# Fitting a nanobody to the Cryptosporidium AP complex sigma subunit

A phenylalanine on one of the helices of the Cryptosporidium AP complex sigma subunit gave this site its character. Its greasy ring lay among other nonpolar side chains, next to a loop dotted with acidic residues, and the starting binder, a 115-residue nanobody, gathered several side chains around it.

Target sequence: MIHFLLLQNIKGRTRFARWYTILTYKERKYLEEEIQIKIANIENQNISYFNIGNKKIVYKRFSNIYIIVGIDNNDNYLFASCLIQLIAEITQKRLQRISEIDIVYQSKRFSAIIDEIVMGGEVIDTSIPNILKRLRYI

Starting nanobody: EVQLVESGGGLVQAGESLRLSCAASGSDRILAFWGWYRQPPGKQREGVAAILLDIGTSYAESVKGRFAISKANAKNTVYLQMNSLRPEDTAVYYCKVLHRRRDYWGQGTQVTVSS

In silico complex, binder last:
């Protein structure tokens, strides 16, 4: 199960968030701050995950933004890595760039991309042609 | 009702290669999101590789450069090519498909690597 999806810039500011599990404002802020700190301290490019409590945090950098997915601690982070790549591919095709400015400026379009792939913390579609076709009508 | 069948396991010597297959039945659609897991003797099950077809692959650090997950020519079938096998790779290997919010698992295939 996917608990949340975040985009943070390289300075750790959250620019996009989807929360699929019920968390208080205080819990959300704690997670955002801990993720920022952990990413800033990790130097190992070959493993792009870490744990916070009972959650596994999987992330990848694209230009000046991090795509970050929180999953169950016992889930396979390799699937989350593939999901991040799918998000990046569709974002590239629809917004032409994966950058902080483009995602913030086109936040409604980015939000629509995410909602075509993930609903209720579950992956609902992975077909790029189908997703892009539906996004044309939105 | 997606059903998965793994095959290709067996006993090999260290340094040899094996290719595992996973074939899915019970779906008319192309299944795009696959993974391989393994459970070493007396240990917890761990992820080995994942593929999202036409998008990318991901590997555990312990197998990177030695193992390759790929799409087979046959419909709804993937491979795990395992090269330079080590005794530490000894495990039951499981295939998983993520489809429509559900995980589908195979029964597993034994891989034993002797020194």
């Amino acid at each position: 199960m996917i608990h949340f999806l975040l985009l943070q810039n390289i300075k750790g500011r959250t620019r996009f968030a989807r929360w699929y599990t019920i968390l208080t404002y205080k819990e959300r802020k704690y997670l955002e701050e801990e993720i920022q700190i952990k990413i800033a301290n990790i130097e190992n490019q070959n493993i792009s995950y870490f744990n916070i409590g009972n959650k596994k945090i999987v992330y990848k950098r694209f230009s000046n933004i991090y795509i970050i997915v929180g999953i169950d601690n016992n889930d396979n982070y390799l699937f989350a890595s593939c999901l991040i790549q799918l998000i990046a591919e569709i974002t590239q095709k629809r917004l032409q760039r994966i950058s902080e400015i483009d995602i913030v400026y086109q936040s409604k379009r980015f939000s629509a991309i995410i909602d075509e792939i993930v609903m209720g913390g579950e992956v609902i579609d992975t077909s790029i042609p189908n997703i892009l076709k539906r996004l044309r009508y939105i | 009702e997606v059903q998965l069948v793994e095959s290709g396991g067996g006993l090999v010597q260290a340094g040899e290669s094996l290719r595992l297959s996973c074939a899915a039945s019970g779906s008319d659609r192309i299944l795009a999101f696959w993974g391989w897991y393994r459970q070493p003797p007396g240990k917890q099950r761990e992820g080995v590789a994942a593929i999202l077809l036409d998008i990318g692959t991901s590997y555990a650090e312990s197998v990177k450069g030695r193992f390759a997950i790929s799409k087979a020519n046959a419909k709804n079938t993937v491979y795990l090519q395992m090269n330079s096998l080590r005794p530490e790779d000894t495990a039951v290997y499981y295939c998983k498909v993520l489809h429509r919010r559900r995980d589908y698992w195979g029964q597993g295939t034994q891989v034993t690597v002797s020194s």

Residues are numbered sequentially along each chain, without an antibody numbering scheme. All structures and effects were computed, from a model's assessment of the interface, rather than measured.

That phenylalanine was the target's F79, and it met the binder's F33 in CDR1, Y37 in the framework, A50 in CDR2, and K96 and L98 in CDR3. Other CDR2 residues lay along the target's helix from L78 to E89, while CDR3 reached the loop at E122 and I124. Every mutation below was in the binder, and each mutant was compared with the parent sequence, meaning the best design up to that point.

## I30P + I55T + S58A + R101G

This mutant was predicted to be harmful. In the parent, I55 in CDR2 had rested against the target's Q85, L86, E89 and I128, S58 against L78, and R101 in CDR3 against E122 and I124. I30 in CDR1 had no consistent partner. The mutant could not be placed reliably, so its contacts were unknown. Shortening I55 and removing the R101 side chain may have cost contact area, but the four mutations could not be separated.

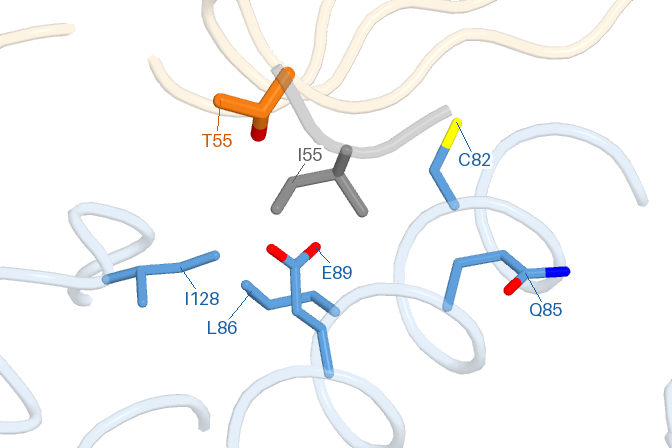
I55T near the target's Q85, L86, E89 and I128, with the old side chain in gray, the new one in orange and target residues in blue. Throughout, dashed lines are the polar contacts of just the one model drawn; some don't hold up in repeat predictions, and the text doesn't count them.

## A50L

On its own, A50L was predicted to be strongly deleterious. The methyl group of A50 had sat against the target's L78 and F79, and with leucine there the model found no convincing arrangement. Leucine suits such neighbors chemically, so the likely problem was room for the extra bulk.

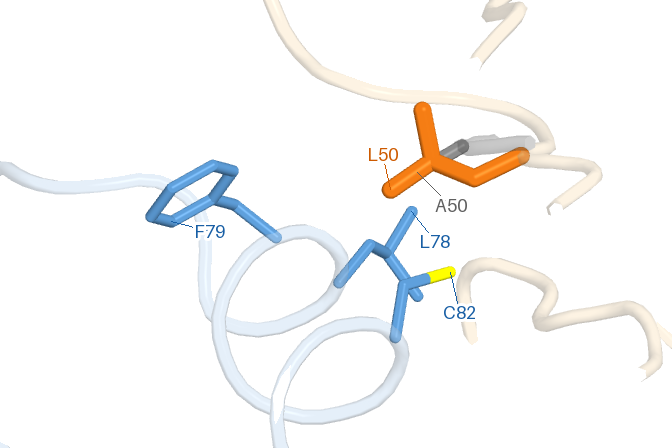
A50L with the target's L78, F79 and C82.

## F33V + L52I + T57I + S58T

Together these were predicted to impair binding severely. F33 had covered the target's F79 and C82, and L52 in CDR2 had met C82, L86 and T126. T57 had only grazed C82, and S58 had touched L78. All four replacements branch at the beta carbon, which changes their shape close to the backbone, but with no dependable model of the complex, none could be singled out.

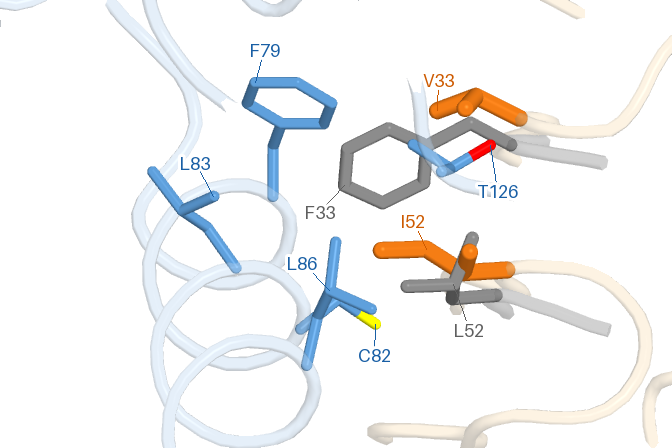
L52I and F33V with the target's F79, C82, L83, L86 and T126.

## L52E + R101E

The pair was predicted to be very harmful, and left the binder's position uncertain. L52E brought a charge to the largely nonpolar spot by the target's C82 and L86, while R101E reversed a charge beside the target's E122. Either the cost of burying a carboxylate or repulsion between glutamates could plausibly have been responsible.

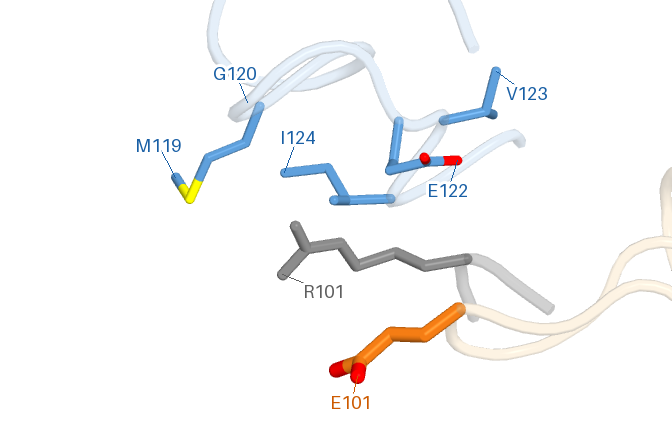
R101E, laid onto the earlier design's pose, with the target's M119, G120, E122, V123 and I124.

## I55R + T57I

These two CDR2 mutations were predicted to be highly deleterious. Arginine might seem a natural partner for the target's E89, but I55 had also lain against L86 and I128, which a charged group may suit poorly. No trustworthy structure emerged to check this, and T57I, at the fringe of the target's C82, could have contributed.

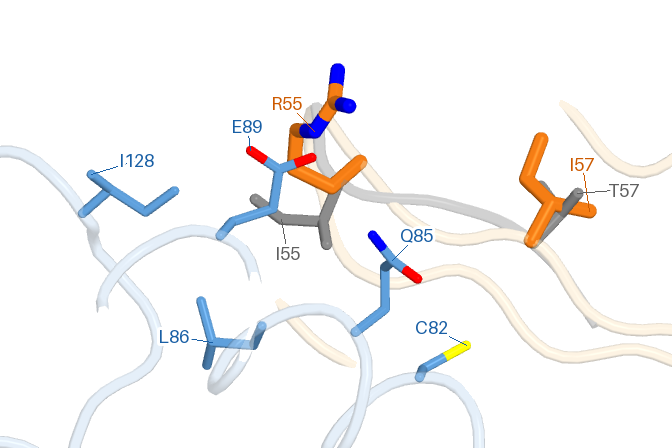
I55R and T57I, laid onto the earlier design's pose, with the target's C82, Q85, L86, E89 and I128.

## F33M + G56P + S58K + R101A

This combination was predicted to impair binding greatly. It changed the side chain over the target's F79, put a lysine where S58 had met L78, and trimmed away the arginine that had reached E122 and I124. It also replaced flexible G56, which had brushed C82, with a rigid proline that may have distorted CDR2. The modelled complex was too uncertain to distinguish these possibilities.

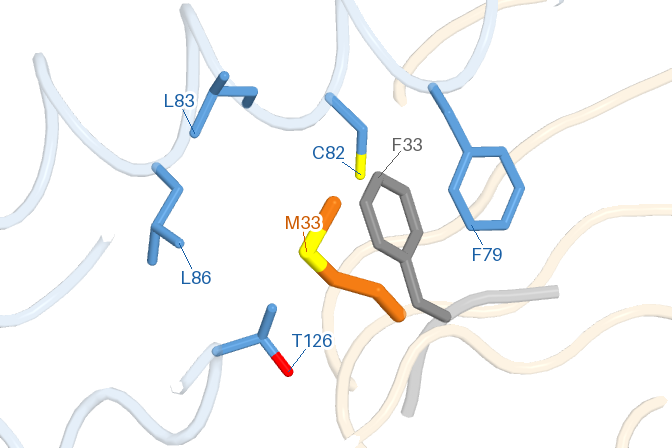
F33M with the target's F79, C82, L83, L86 and T126.

## K96L + R101K

These CDR3 mutations were predicted to be neutral, and the parent sequence stayed. L96 leaned on the target's F79 as the lysine had, suggesting that a stretch of hydrocarbon was enough for that contact. K101 kept a positive charge beside the target's E122, though it no longer reached I124.

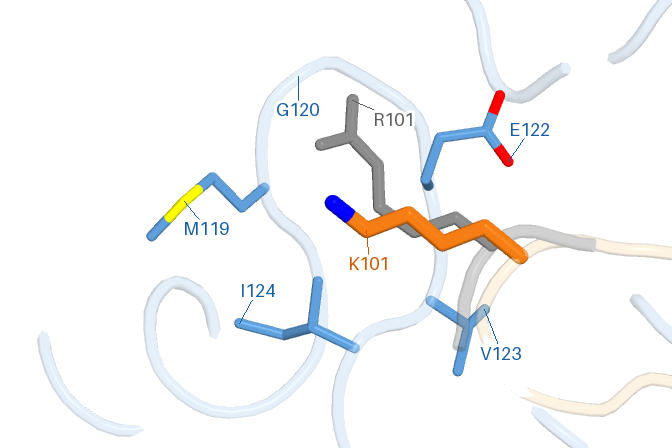
R101K with the target's M119, G120, E122, V123 and I124.

## A32Y + I55Y + S58A + R100K

This mutant was predicted to be beneficial and became the parent sequence. In CDR1, A32 had scarcely reached the target's T126, whereas Y32 stretched along V123, I124, D125 and T126 and hydrogen bonded to the I124 backbone. Y55 preserved the contacts with Q85, L86 and I128, adding hydrogen bonds to E89 and to the backbone of Q85 and L86. A58 still touched L78, and K100 in CDR3 just reached E122, where R100 had lacked a stable partner.

Nearby, the binder's F33 traded the target's C82 for V123, Y37 moved its hydrogen bond from N76 to D75, and the backbone of L53 gained one to T126. The tyrosines, each offering a broad ring and a polar tip, were plausible sources of the gain, although this mutant isolated neither.

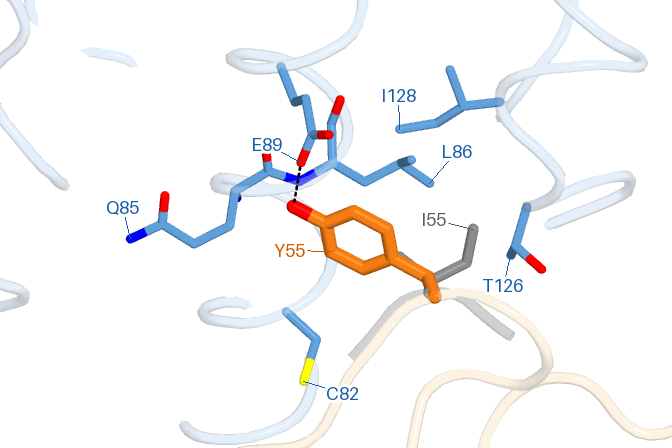
I55Y, with the old binder laid onto the new pose, beside the target's C82, Q85, L86, E89, T126 and I128.

## L53V

This CDR2 mutation was predicted to be harmless, with no gain to carry forward. Both leucine and valine hydrogen bonded to the target's T126 through their backbone, which probably explains why the smaller side chain made little difference.

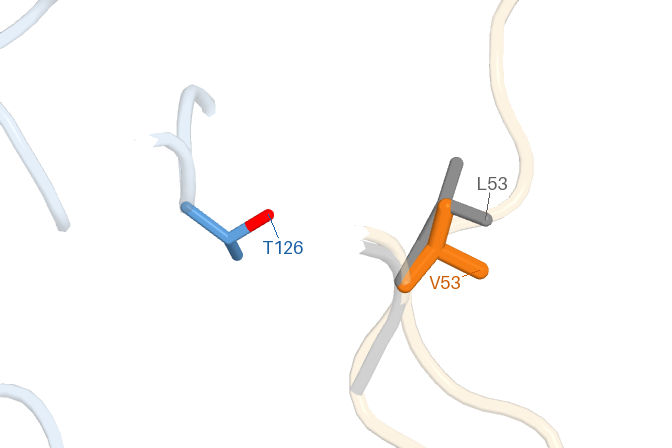
L53V with the target's T126.

## L53F + T57S

The pair was predicted to improve binding, and both mutations entered the parent sequence. F53 kept the backbone hydrogen bond to the target's T126, and S57 skimmed C82 just as threonine had. These unchanged contacts did not explain the gain or show which mutation produced it.

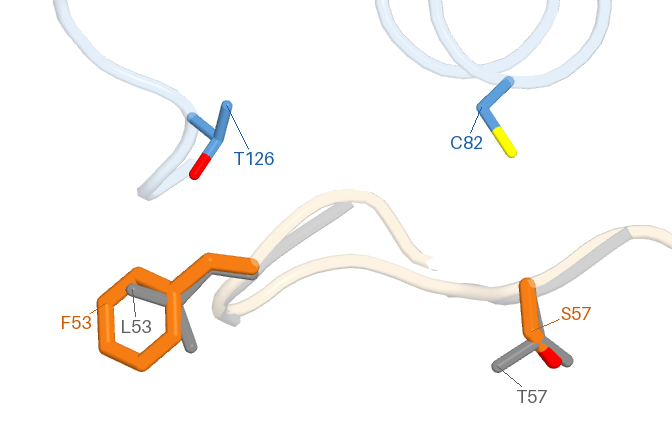
L53F and T57S with the target's C82 and T126.

## F33L + L52Y + F53M + D54N

This set was predicted to be deleterious. The binder shifted on the target: L33 held F79 and picked up C82 and T126 but lost V123, while the larger Y52 extended to I128 and hydrogen bonded to the T126 backbone. M53 lost its bond to T126, and N54 lacked the faint contacts D54 had made with T126 and S127.

Y37 regained its bond to the target's N76, but Y32 slid toward S127 and P129, giving up V123, I124 and its hydrogen bond there. The new contacts apparently did not make up for that weakened hold on the loop.

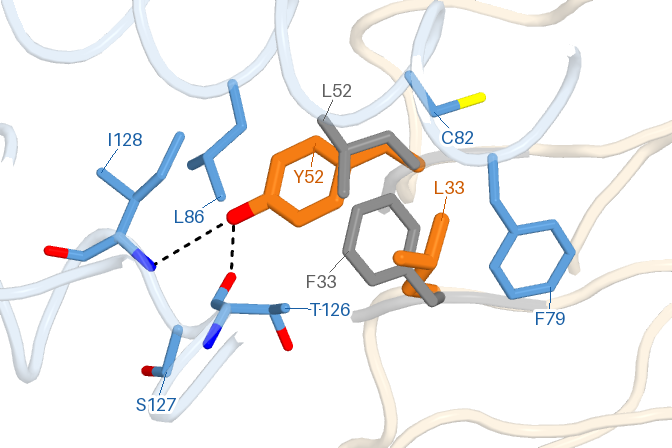
L52Y and F33L, with the old binder laid onto the new pose, among the target's F79, C82, L86, T126, S127 and I128.

## K100R

Restoring the original arginine was predicted to be neutral, so K100 stayed. In this background both long, positive side chains lay against the target's E122. That suggested R100K had contributed little to the earlier gain.

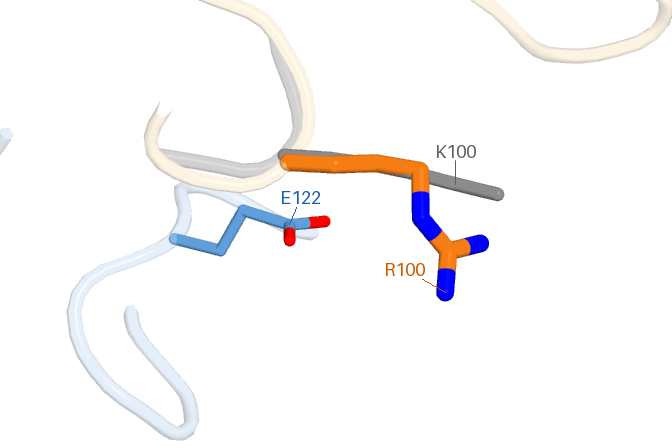
K100R with the target's E122.

## Y55H

Histidine here was predicted to impair binding. Of the tyrosine's partners on the target, it kept only L86, losing Q85, I128 and the hydrogen bonds to E89 and the helix backbone. The binder's F53 also lost its bond to T126. The shorter ring apparently could not span this patch, which supported a real contribution from Y55.

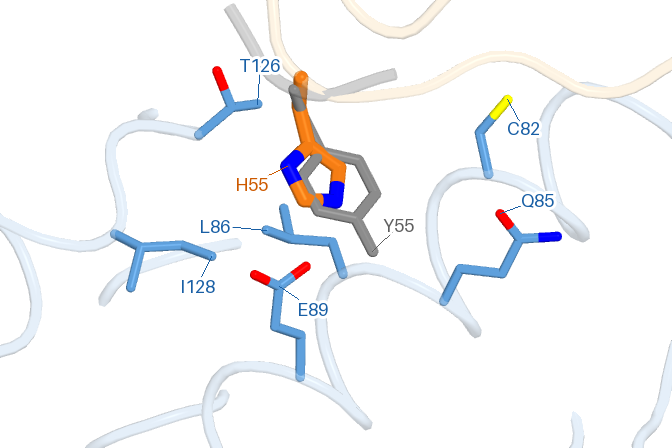
Y55H with the target's C82, Q85, L86, E89, T126 and I128.

## F33I

This single mutation was predicted to be strongly beneficial, and it joined the parent sequence. Isoleucine touched the target's F79 and V123, as phenylalanine had, and the binder's Y37 lost its hydrogen bond to D75, so the contacts did not account for the gain. A more compact side chain may have fitted better. Valine, methionine and leucine had all appeared here in poorer mutants, but always with other mutations and in different parents.

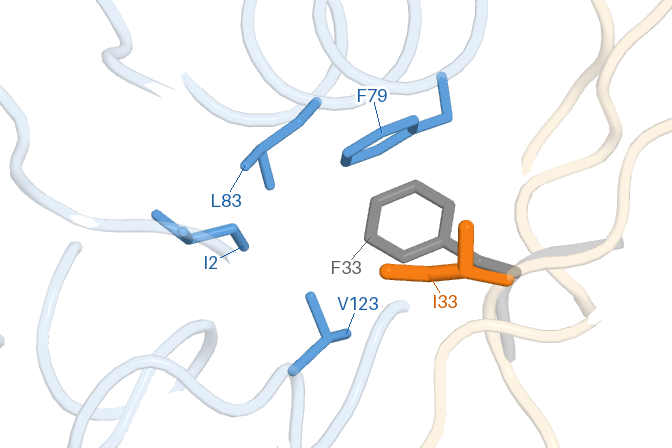
F33I with the target's I2, F79, L83 and V123.

## D54G

Removing this CDR2 side chain was predicted to be helpful, and G54 was kept. D54 had made only glancing contact with the target's T126 and S127. Glycine still brushed T126, and the binder's L52 now reached V123. Added backbone freedom may have let CDR2 settle against the target's loop.

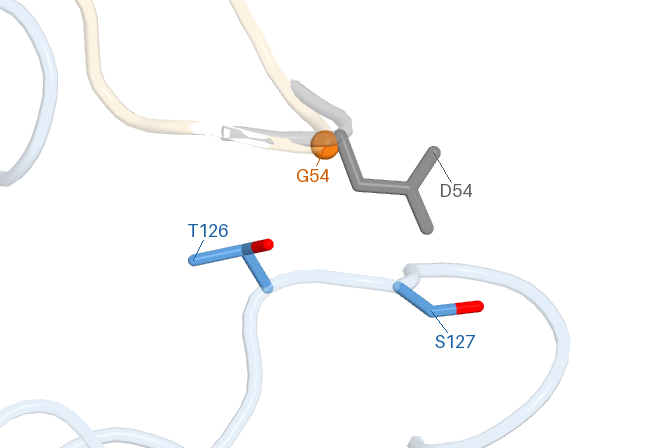
D54G with the target's T126 and S127.

## The final design

The best design overall carried A32Y + F33I + L53F + D54G + I55Y + T57S + S58A + R100K. It was predicted to bind far better than the starting nanobody, and its interface was modelled with confidence.

Final nanobody: EVQLVESGGGLVQAGESLRLSCAASGSDRILYIWGWYRQPPGKQREGVAAILFGYGSAYAESVKGRFAISKANAKNTVYLQMNSLRPEDTAVYYCKVLHKRRDYWGQGTQVTVSS

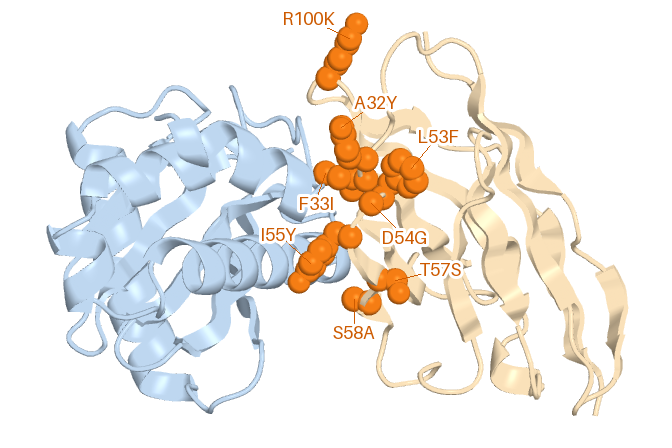
The whole final complex, with the target in pale blue, the binder in pale orange and side chains that differ from the start as orange spheres.

## What this target wants from a binder

The predictions favored nonpolar side chains of the right size around the target's L78, F79, C82 and V123: isoleucine at binder position 33, alanine at 50 and leucine at 52. They favored tyrosines on either side, with Y32 along the target's V123 to T126 and Y55 spanning Q85, L86, E89 and I128. Position 53 engaged T126 through its backbone, and glycine beat aspartate at 54.

In the final model, the binder's Y37 hydrogen bonded to the target's N76, L98 met M1 and F79, and K96 formed a salt bridge with D75. K100 lay against E122, where arginine had served equally well, and R101 bonded to the backbone of Y20 and G120. The binder's D103 remained near the like charges of the target's D72 and D75, an untested possible weakness.

The clearest things to avoid were leucine's bulk at position 50 and the shorter histidine at 55. With less certainty, because the mutations came in groups, the predictions also argued against a charge at 52 or 55, loss of the positive side chain at 101, and changes that pull Y32 away from the target's I124.